Client: The target is a polymerase beta nucleotidyltransferase domain-containing protein from Euryarchaeota: MAECRQDLILDHFREILPSIRAILLFGSRSMGYAAPESDIDLCLILNDGADRTAVYERMLLAPEGYDIVVYDEIPWYLRGGILERHCIVYAEDPGDLDFWLYKQRRIWSDMKPRQQKASAGDLLRRIGHS

The starting nanobody is: QVQLVESGGGLVQAGGSLRLSCAASGSDVSLNNMGWYRQAPGKQRELVAAIVLGDAITYADSVKGRFTLSRDNAKNTVYLQMNSLKPEDTAVYYCNVRERRPYWGQGTQVTVSS

Predicted complex (target, then binder):
């Protein structure tokens, strides 16, 4: 499990951590390098019964440079990219997350050959992914 | 430059309805997280409804079942349909779009008389 704990990111979500199962960093910063002005691309994995109003408010009011998505609200080809390459900023239960991610990767492996490629670039542009 | 213009506010009797509009320019409403907030005199601004990437929508508990957020991509506009209005819904309503940072409209006054 690749970890990349960043206290500043964690501080932004501190008051809503009970709603959050995990925070994953993806995009260029997850690869161990980043330009100084690179966006911070975050994927939130929520708990059952999460307070989505509080979560969406944090997404709307996040510091400049943050680009935040919620895992179960994005299409599978974006989920697949995140599953294949990320680092973990926060996990409520690392062992549970490990097993959860394993199950998600199995689903993605079954779906990956059937994904349409025609709109992938357009959707990645919509979420600020270069 | 991002600009948001709210409209559709006004005076309405309790139990009535209003439809607020937020027309955006310089930002594509289909590509960005957007929210409706309200602020009553002497109170903090509060989130009323939001739509995020993937078309997921949330509502504050105080408005669930009465308010409906929708989006018209062809007009680059989001709407807040407000039904069964109560005096406590009286506030200035603001729309917000999240680009690299939040941008706000000027607000539109909603006044609900008893």
């Amino acid at each position: 499990m690749a970890e990349c704990r960043q206290d500043l990111i964690l501080d932004h979500f501190r008051e809503i951590l009970p709603s959050i199962r995990a925070i994953l960093l993806f995009g260029s910063r997850s690869m161990g390098y980043a330009a100084p002005e690179s966006d911070i691309d975050l994927c939130l994995i929520l708990n059952d019964g999460a307070d989505r109003t509080a979560v969406y408010e944090r997404m709307l009011l996040a510091p400049e440079g943050y680009d935040i998505v919620v895992y179960d609200e994005i299409p599978w080809y974006l989920r697949g990219g995140i599953l294949e390459r990320h680092c973990i900023v926060y996990a409520e239960d690392p062992g549970d997350l490990d097993f959860w991610l394993y199950k998600q990767r199995r689903i993605w492996s079954d779906m990956k050959p059937r994904q349409q490629k025609a709109s992938a670039g357009d959707l990645l542009r919509r979420i600020g992914h270069s | 430059q991002v600009q948001l213009v709210e409209s559709g506010g006004g005076l309405v009797q309790a139990g009535g309805s209003l439809r607020l509009s937020c027309a955006a320019s310089g930002s594509d409403v289909s590509l960005n997280n957007m929210g409706w907030y309200r602020q009553a005199p002497g109170k903090q601004r509060e989130l009323v409804a939001a739509i995020v990437l993937g078309d997921a929508i949330t509502y504050a508990d105080s408005v669930k079942g009465r308010f409906t957020l929708s989006r018209d991509n062809a007009k680059n506009t989001v709407y807040l349909q407000m039904n069964s209005l109560k005096p406590e819904d009286t506030a200035v309503y603001y729309c917000n779009v999240r680009e690299r940072r939040p941008y706000w409209g000027q607000g539109t006054q909603v006044t609900v008389s008893s």

How does it sit?

Consultant: The structures and binding effects here are all model predictions, with no assay behind them. Numbering is sequential along each chain. CDR2 and nearby framework residues cover the target's helical R52, T53, Y56 and E57. CDR3 lies over the target's L60 and L61 and reaches its loop residues D39 and A62 to E64. This design is our first template, the best so far, against which mutations are judged.

Client: The first round is R101→K in CDR3, where the arginine has no steady contact.

Consultant: Predicted binding is essentially unchanged, so the template stays. The lysine rests against the target's E64, but trading one positive charge for another seems to matter little here.

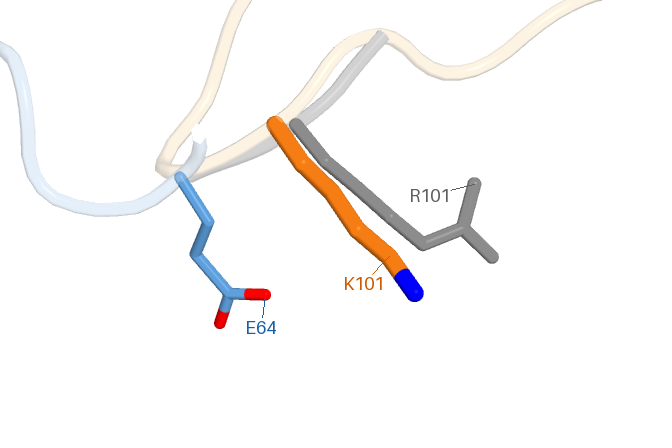
R101→K beside the target's E64, with the old side chain gray, the new one orange and target residues blue. Dashes in these pictures mark polar contacts in a single prediction; the description keeps to bonds found in a majority of the models.

Client: What about L53→V, Y59→N and N96→S? The leucine touches the target's I127, the tyrosine's backbone hydrogen-bonds to its T53, and the asparagine grazes its L60.

Consultant: Together they are predicted to impair binding. The backbone bond survives, but the valine makes only glancing contacts and the serine none that last. The shorter side chains may fill the interface less well.

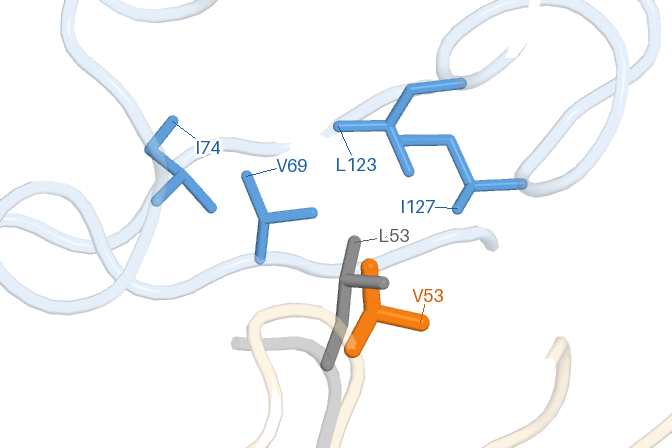
L53→V with the target's V69, I74, L123 and I127.

Client: Next come G35→M, I57→N and R98→A. The first two brush the target's L60 and Y56, respectively. R98 lies against its L60 and A62 and hydrogen-bonds to the backbone of A62, P63 and Y66.

Consultant: This variant is far less likely to bind, by the model, and has no reliable placement. Alanine cannot make those side-chain bonds, a plausible cause, though methionine could also crowd the interface.

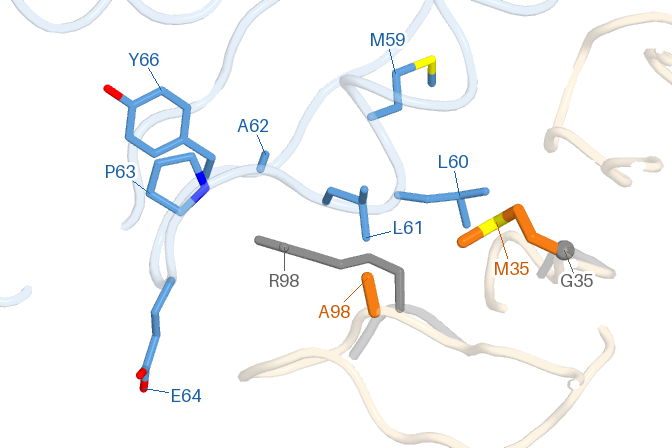
R98→A and G35→M laid onto the template's pose, near the target's M59 to E64 and Y66.

Client: And N33→D, D55→T, T58→I and P102→L? N33 grazes the target's M59, L60 and I68, while D55 has no steady partner. T58 touches the target's R52, T53 and Y56, hydrogen-bonding to T53, and P102 touches its L61.

Consultant: The set is predicted to impair binding. Leucine keeps the L61 contact, but isoleucine gives up the hydrogen bond and R52, and several other CDR2 contacts disappear. No one mutation can be blamed.

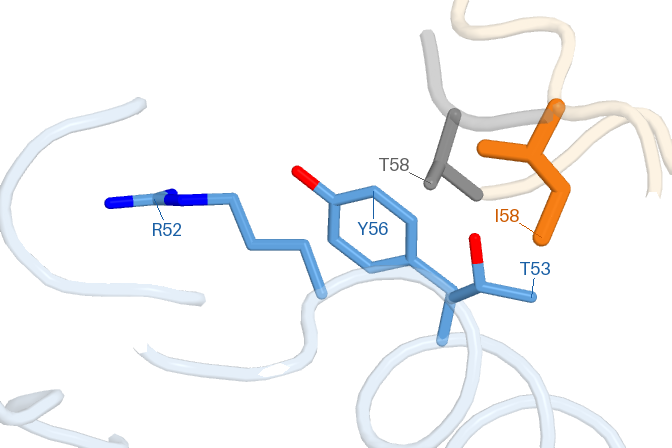
T58→I with the target's R52, T53 and Y56.

Client: What does R98→K do alone? That arginine holds the target's L60 and A62 and three backbone sites.

Consultant: It is predicted to improve binding, and K98 enters the template. Lysine keeps the packing and the bonds to the target's P63 and Y66, losing the one to A62. The binder's R100 gains a backbone-to-backbone bond with the target's G65, and its R101 meets E64. The slimmer tip may let CDR3 settle better, though those gains also appear with R101→K, so they cannot be the whole explanation.

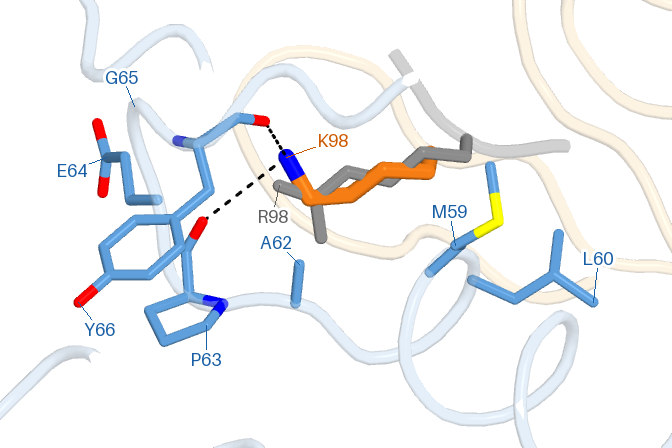
R98→K with the target's M59, L60 and A62 to Y66.

Client: Now L53→G, A56→H, R100→I and P102→V. On the target, the leucine touches L123 and R126, the alanine Y56 and E73, and the proline L61. The arginine forms salt bridges with D39 and E64.

Consultant: By the model, binding becomes much less likely, and no dependable pose emerges. Isoleucine cannot pair with the two acids and glycine removes a packing side chain, so either could contribute.

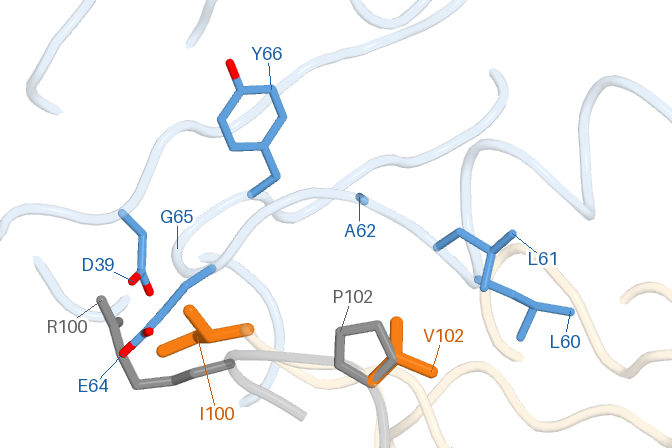
R100→I and P102→V laid onto the template's pose, near the target's D39, L60 to A62 and E64 to Y66.

Client: How about N33→F, A56→F, T58→H and R100→K? N33 makes only light contacts, A56 meets the target's Y56 and E73, T58 bonds to its T53, and R100 bridges its two acids.

Consultant: They are predicted to impair binding severely, leaving the docking uncertain. Three new rings may be hard to accommodate. Lysine keeps the charge but lacks arginine's broad, forked tip for engaging two acids.

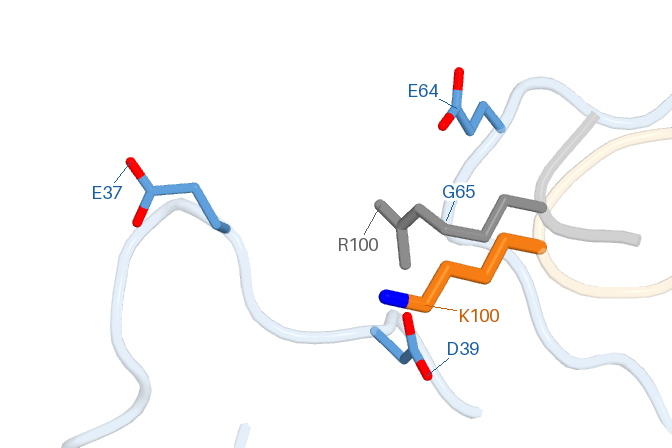
R100→K with the target's E37, D39, E64 and G65.

Client: Then N32→S, G35→L and P102→S? The first two skim the target's R126 and L60, and the proline rests on its L61.

Consultant: The model makes this version far less likely to bind and cannot place it reliably. Serine offers L61 little nonpolar surface. Both larger replacements for G35 also occur in sharply weaker predictions, suggesting limited room, although neither comes alone.

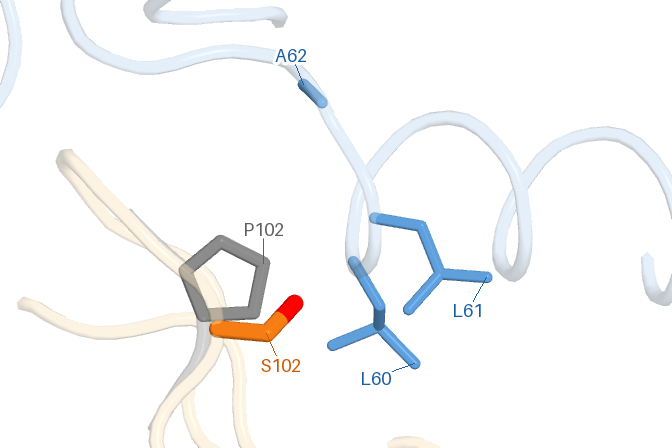
P102→S laid onto the template's pose, beside the target's L60, L61 and A62.

Client: Consider N33→D, A56→K, T58→Q and N96→Y. Both asparagines graze the target around L60, the alanine touches its Y56 and E73, and the threonine its T53 and Y56.

Consultant: A large loss of binding is predicted, with no trustworthy pose. Lysine might seem suited to the target's E73, but three larger side chains and two new charges arrive together, and the cause is unresolved.

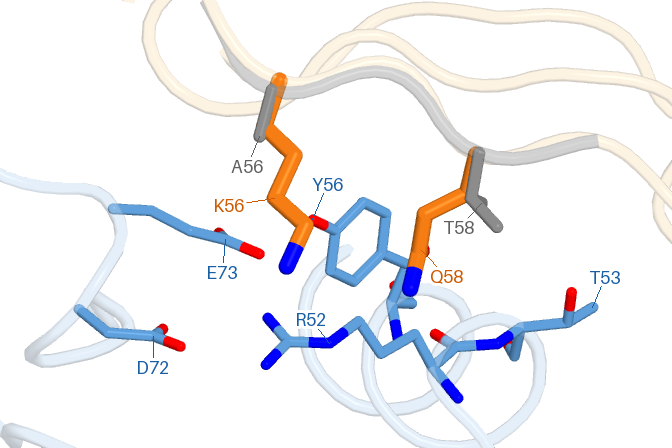
T58→Q and A56→K laid onto the template's pose, near the target's R52, T53, Y56, D72 and E73.

Client: What of N32→H, T58→F, R101→K and P102→V? N32 brushes the target's R126, T58 bonds to its T53 and touches Y56, R101 meets its E64, and P102 its L61.

Consultant: This design is more likely to bind, by the model, and all four join the template. Histidine hydrogen-bonds to the target's R126. Phenylalanine spans its R52, T53 and Y56, perhaps repaying the lost hydrogen bond with broad packing. Lysine and valine keep their predecessors' partners, and the binder's N33 gains a bond to the target's I68 backbone. The credit belongs to the group.

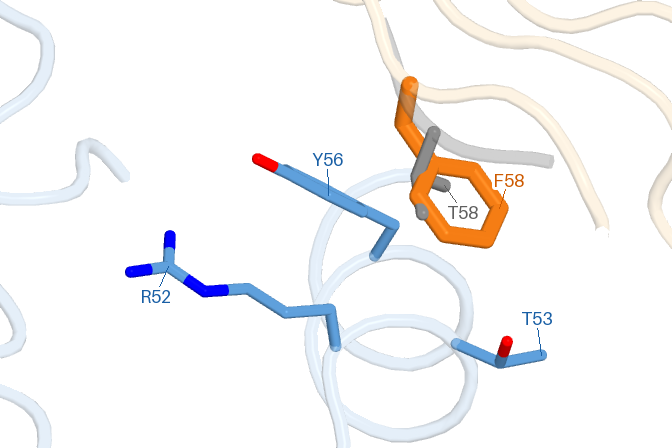
T58→F with the target's R52, T53 and Y56.

Client: Next are D28→I, L53→N and A56→I. D28 has no steady contact, L53 now touches the target's V69 and R126, and A56 its E73.

Consultant: These are predicted to improve binding, and all three are carried forward. N53 hydrogen-bonds to the target's I68 backbone, I56 lies against its E73, and I28 stays unengaged. The binder's N33 now packs against the target's L60, and its N96 bonds to that residue's backbone, while CDR1 loses its hydrogen bonds to R126. A closer grip around L60 and I68 may outweigh that loss.

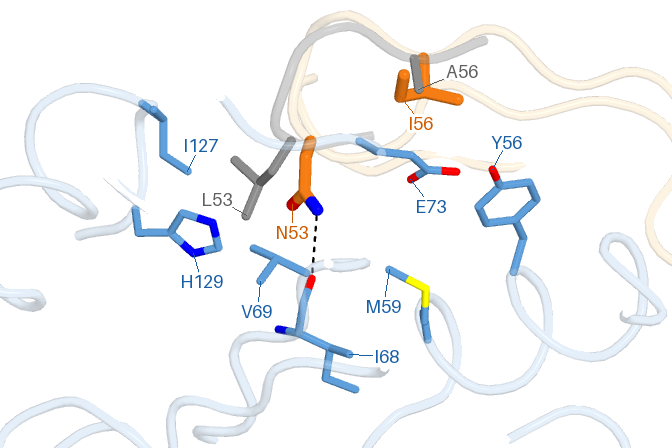
L53→N and A56→I with the target's Y56, M59, I68, V69, E73, I127 and H129.

Client: And R100→Y alone? The arginine now bridges the target's D39 and E64, packs against E64 and G65, and bonds to the backbone of E37 and G65.

Consultant: It is predicted to impair binding greatly, and the pose becomes uncertain. A neutral, rigid ring probably cannot replace a flexible positive side chain among these acids.

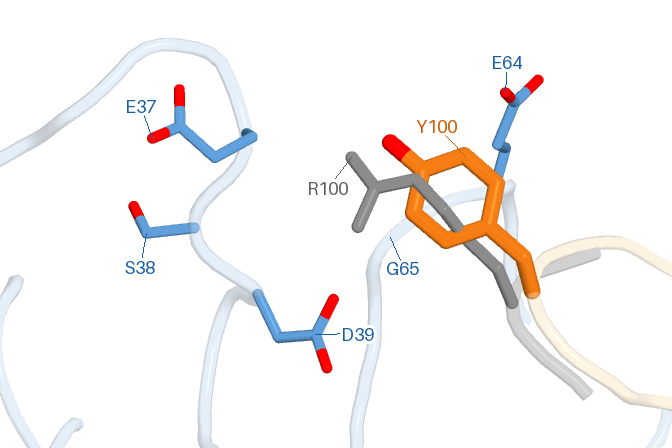
R100→Y with the target's E37, S38, D39, E64 and G65.

Client: What about N53→G, at the asparagine bonded to the target's I68 backbone?

Consultant: Binding is far less likely, by the model. Glycine has no steady contact, and the binder's N96 and K98 lose their bonds to the target's L60 and P63. The asparagine seems to help seat the wider interface, though glycine may also loosen CDR2.

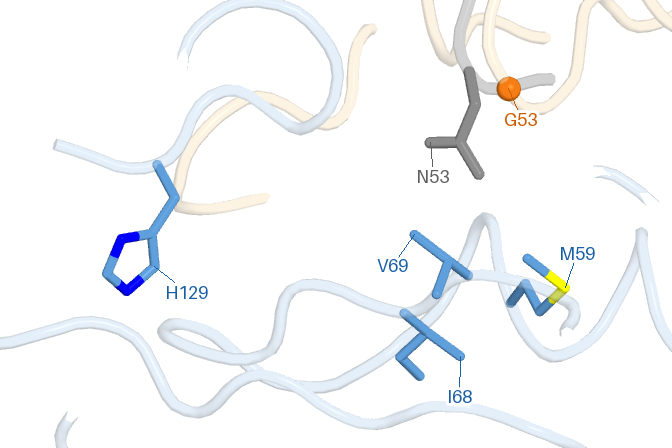
N53→G with the target's M59, I68, V69 and H129.

Client: And A50→M? That alanine only just reaches the target's L60.

Consultant: The mutation is predicted to impair binding sharply. Methionine touches the target's T53, Y56, E57 and L60, yet the binder's N33 and N96 lose their hold on L60, and its L47 leaves Y56. The extra bulk may act as a wedge, displacing more useful contacts.

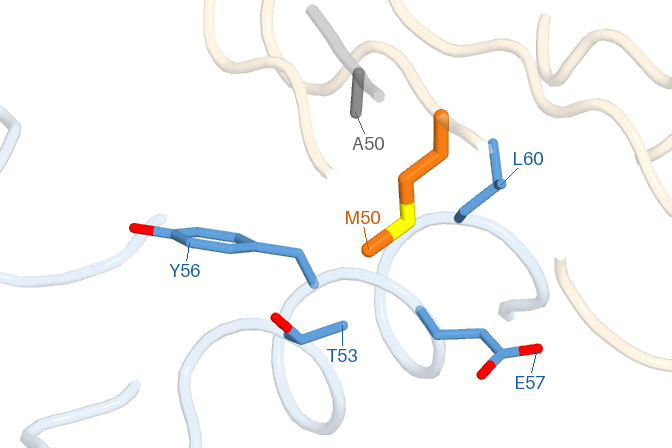
A50→M with the target's T53, Y56, E57 and L60.

Client: How does R100→M fare, replacing the arginine between the target's D39 and E64?

Consultant: It is less likely to bind, by the model. Methionine only skims the target's E64 and G65, and the binder's N96 and K98 each lose a bond. It may fit more easily than tyrosine, but length without charge appears insufficient.

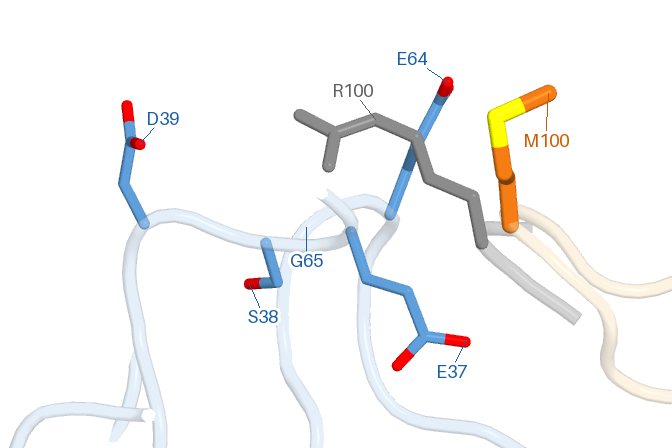
R100→M with the target's E37, S38, D39, E64 and G65.

Client: Now I51→A, N53→K and I56→T. On the target, these residues respectively graze L60, bond to the I68 backbone and touch E73.

Consultant: The trio is predicted to impair binding. Lysine forms a salt bridge with the target's D67, threonine hydrogen-bonds to its E73, and alanine still grazes L60. However, the I68 bond and the packing by the binder's N33 are gone. The new polar pairs, which must compete with water, may not compensate.

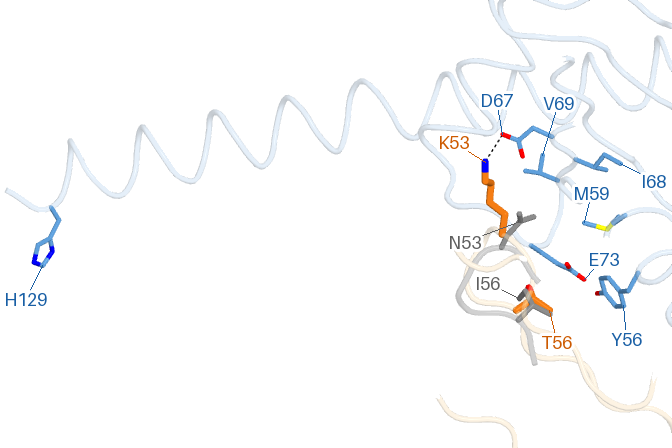
N53→K and I56→T with the target's Y56, M59, D67 to V69, E73 and H129.

Client: What about A50→Q, N53→A, E99→K and K101→R? A50 skims the target's L60, N53 bonds to its I68, E99 has no steady partner, and K101 meets its E64.

Consultant: The model finds binding much less likely and gives no credible pose. Enlarging position 50 and stripping the amide from 53 echo the single mutations there, so they are the likeliest causes.

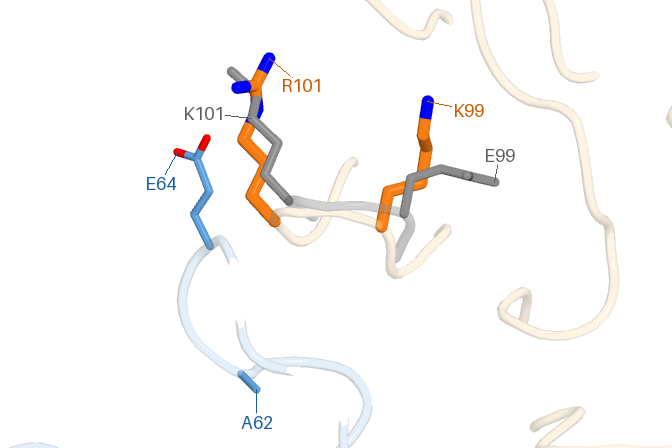
K101→R and E99→K laid onto the template's pose, near the target's A62 and E64.

Client: And N33→W, A50→L, R100→N and K101→N? The first two contact the target's L60, A50 only lightly. R100 bridges its D39 and E64, and K101 lies against E64.

Consultant: These are predicted to impair binding heavily, with no settled placement. Two positive charges vanish beside the acidic loops while bulk grows near L60, and both changes could hurt.

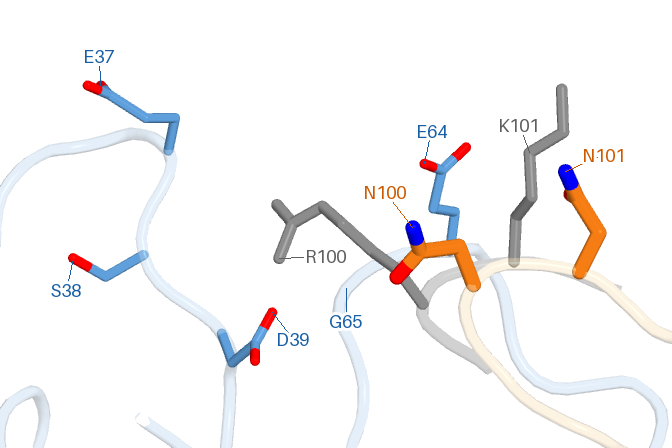
R100→N and K101→N with the target's E37, S38, D39, E64 and G65.

Client: Which design comes out best?

Consultant: The template carrying D28→I, N32→H, L53→N, A56→I, T58→F, R98→K, R101→K and P102→V. By the model, it is far more likely to bind than the start, and its interface is predicted with confidence.

Its sequence is: QVQLVESGGGLVQAGGSLRLSCAASGSIVSLHNMGWYRQAPGKQRELVAAIVNGDIIFYADSVKGRFTLSRDNAKNTVYLQMNSLKPEDTAVYYCNVKERKVYWGQGTQVTVSS

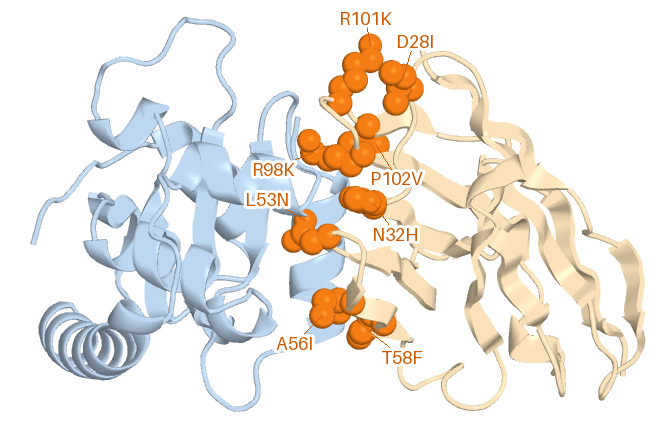
The whole final complex, with the target pale blue, the binder pale orange and side chains that differ from the start as orange spheres.

Client: So what does this target want?

Consultant: The predictions favor arginine at binder position 100 for the target's D39 and E64, lysine at 98 for the backbone of its P63 and Y66, and asparagine at 53 for its I68 backbone. Position 50 does best small. Single mutations support each of these choices.

With less direct evidence, they favor nonpolar cover for the target's helical surface: the binder's L47, V52 and F58 around Y56, its I56 against E73, and its V102 and W104 on L61. The binder's N33 and N96 hold the target's L60, and either lysine or arginine serves at 101.

They disfavor neutral replacements at 100, glycine at 53, and bulk at 50 and possibly 35. Extra contacts appear to be a poor trade when they disturb the hold on the target's L60 and nearby backbone.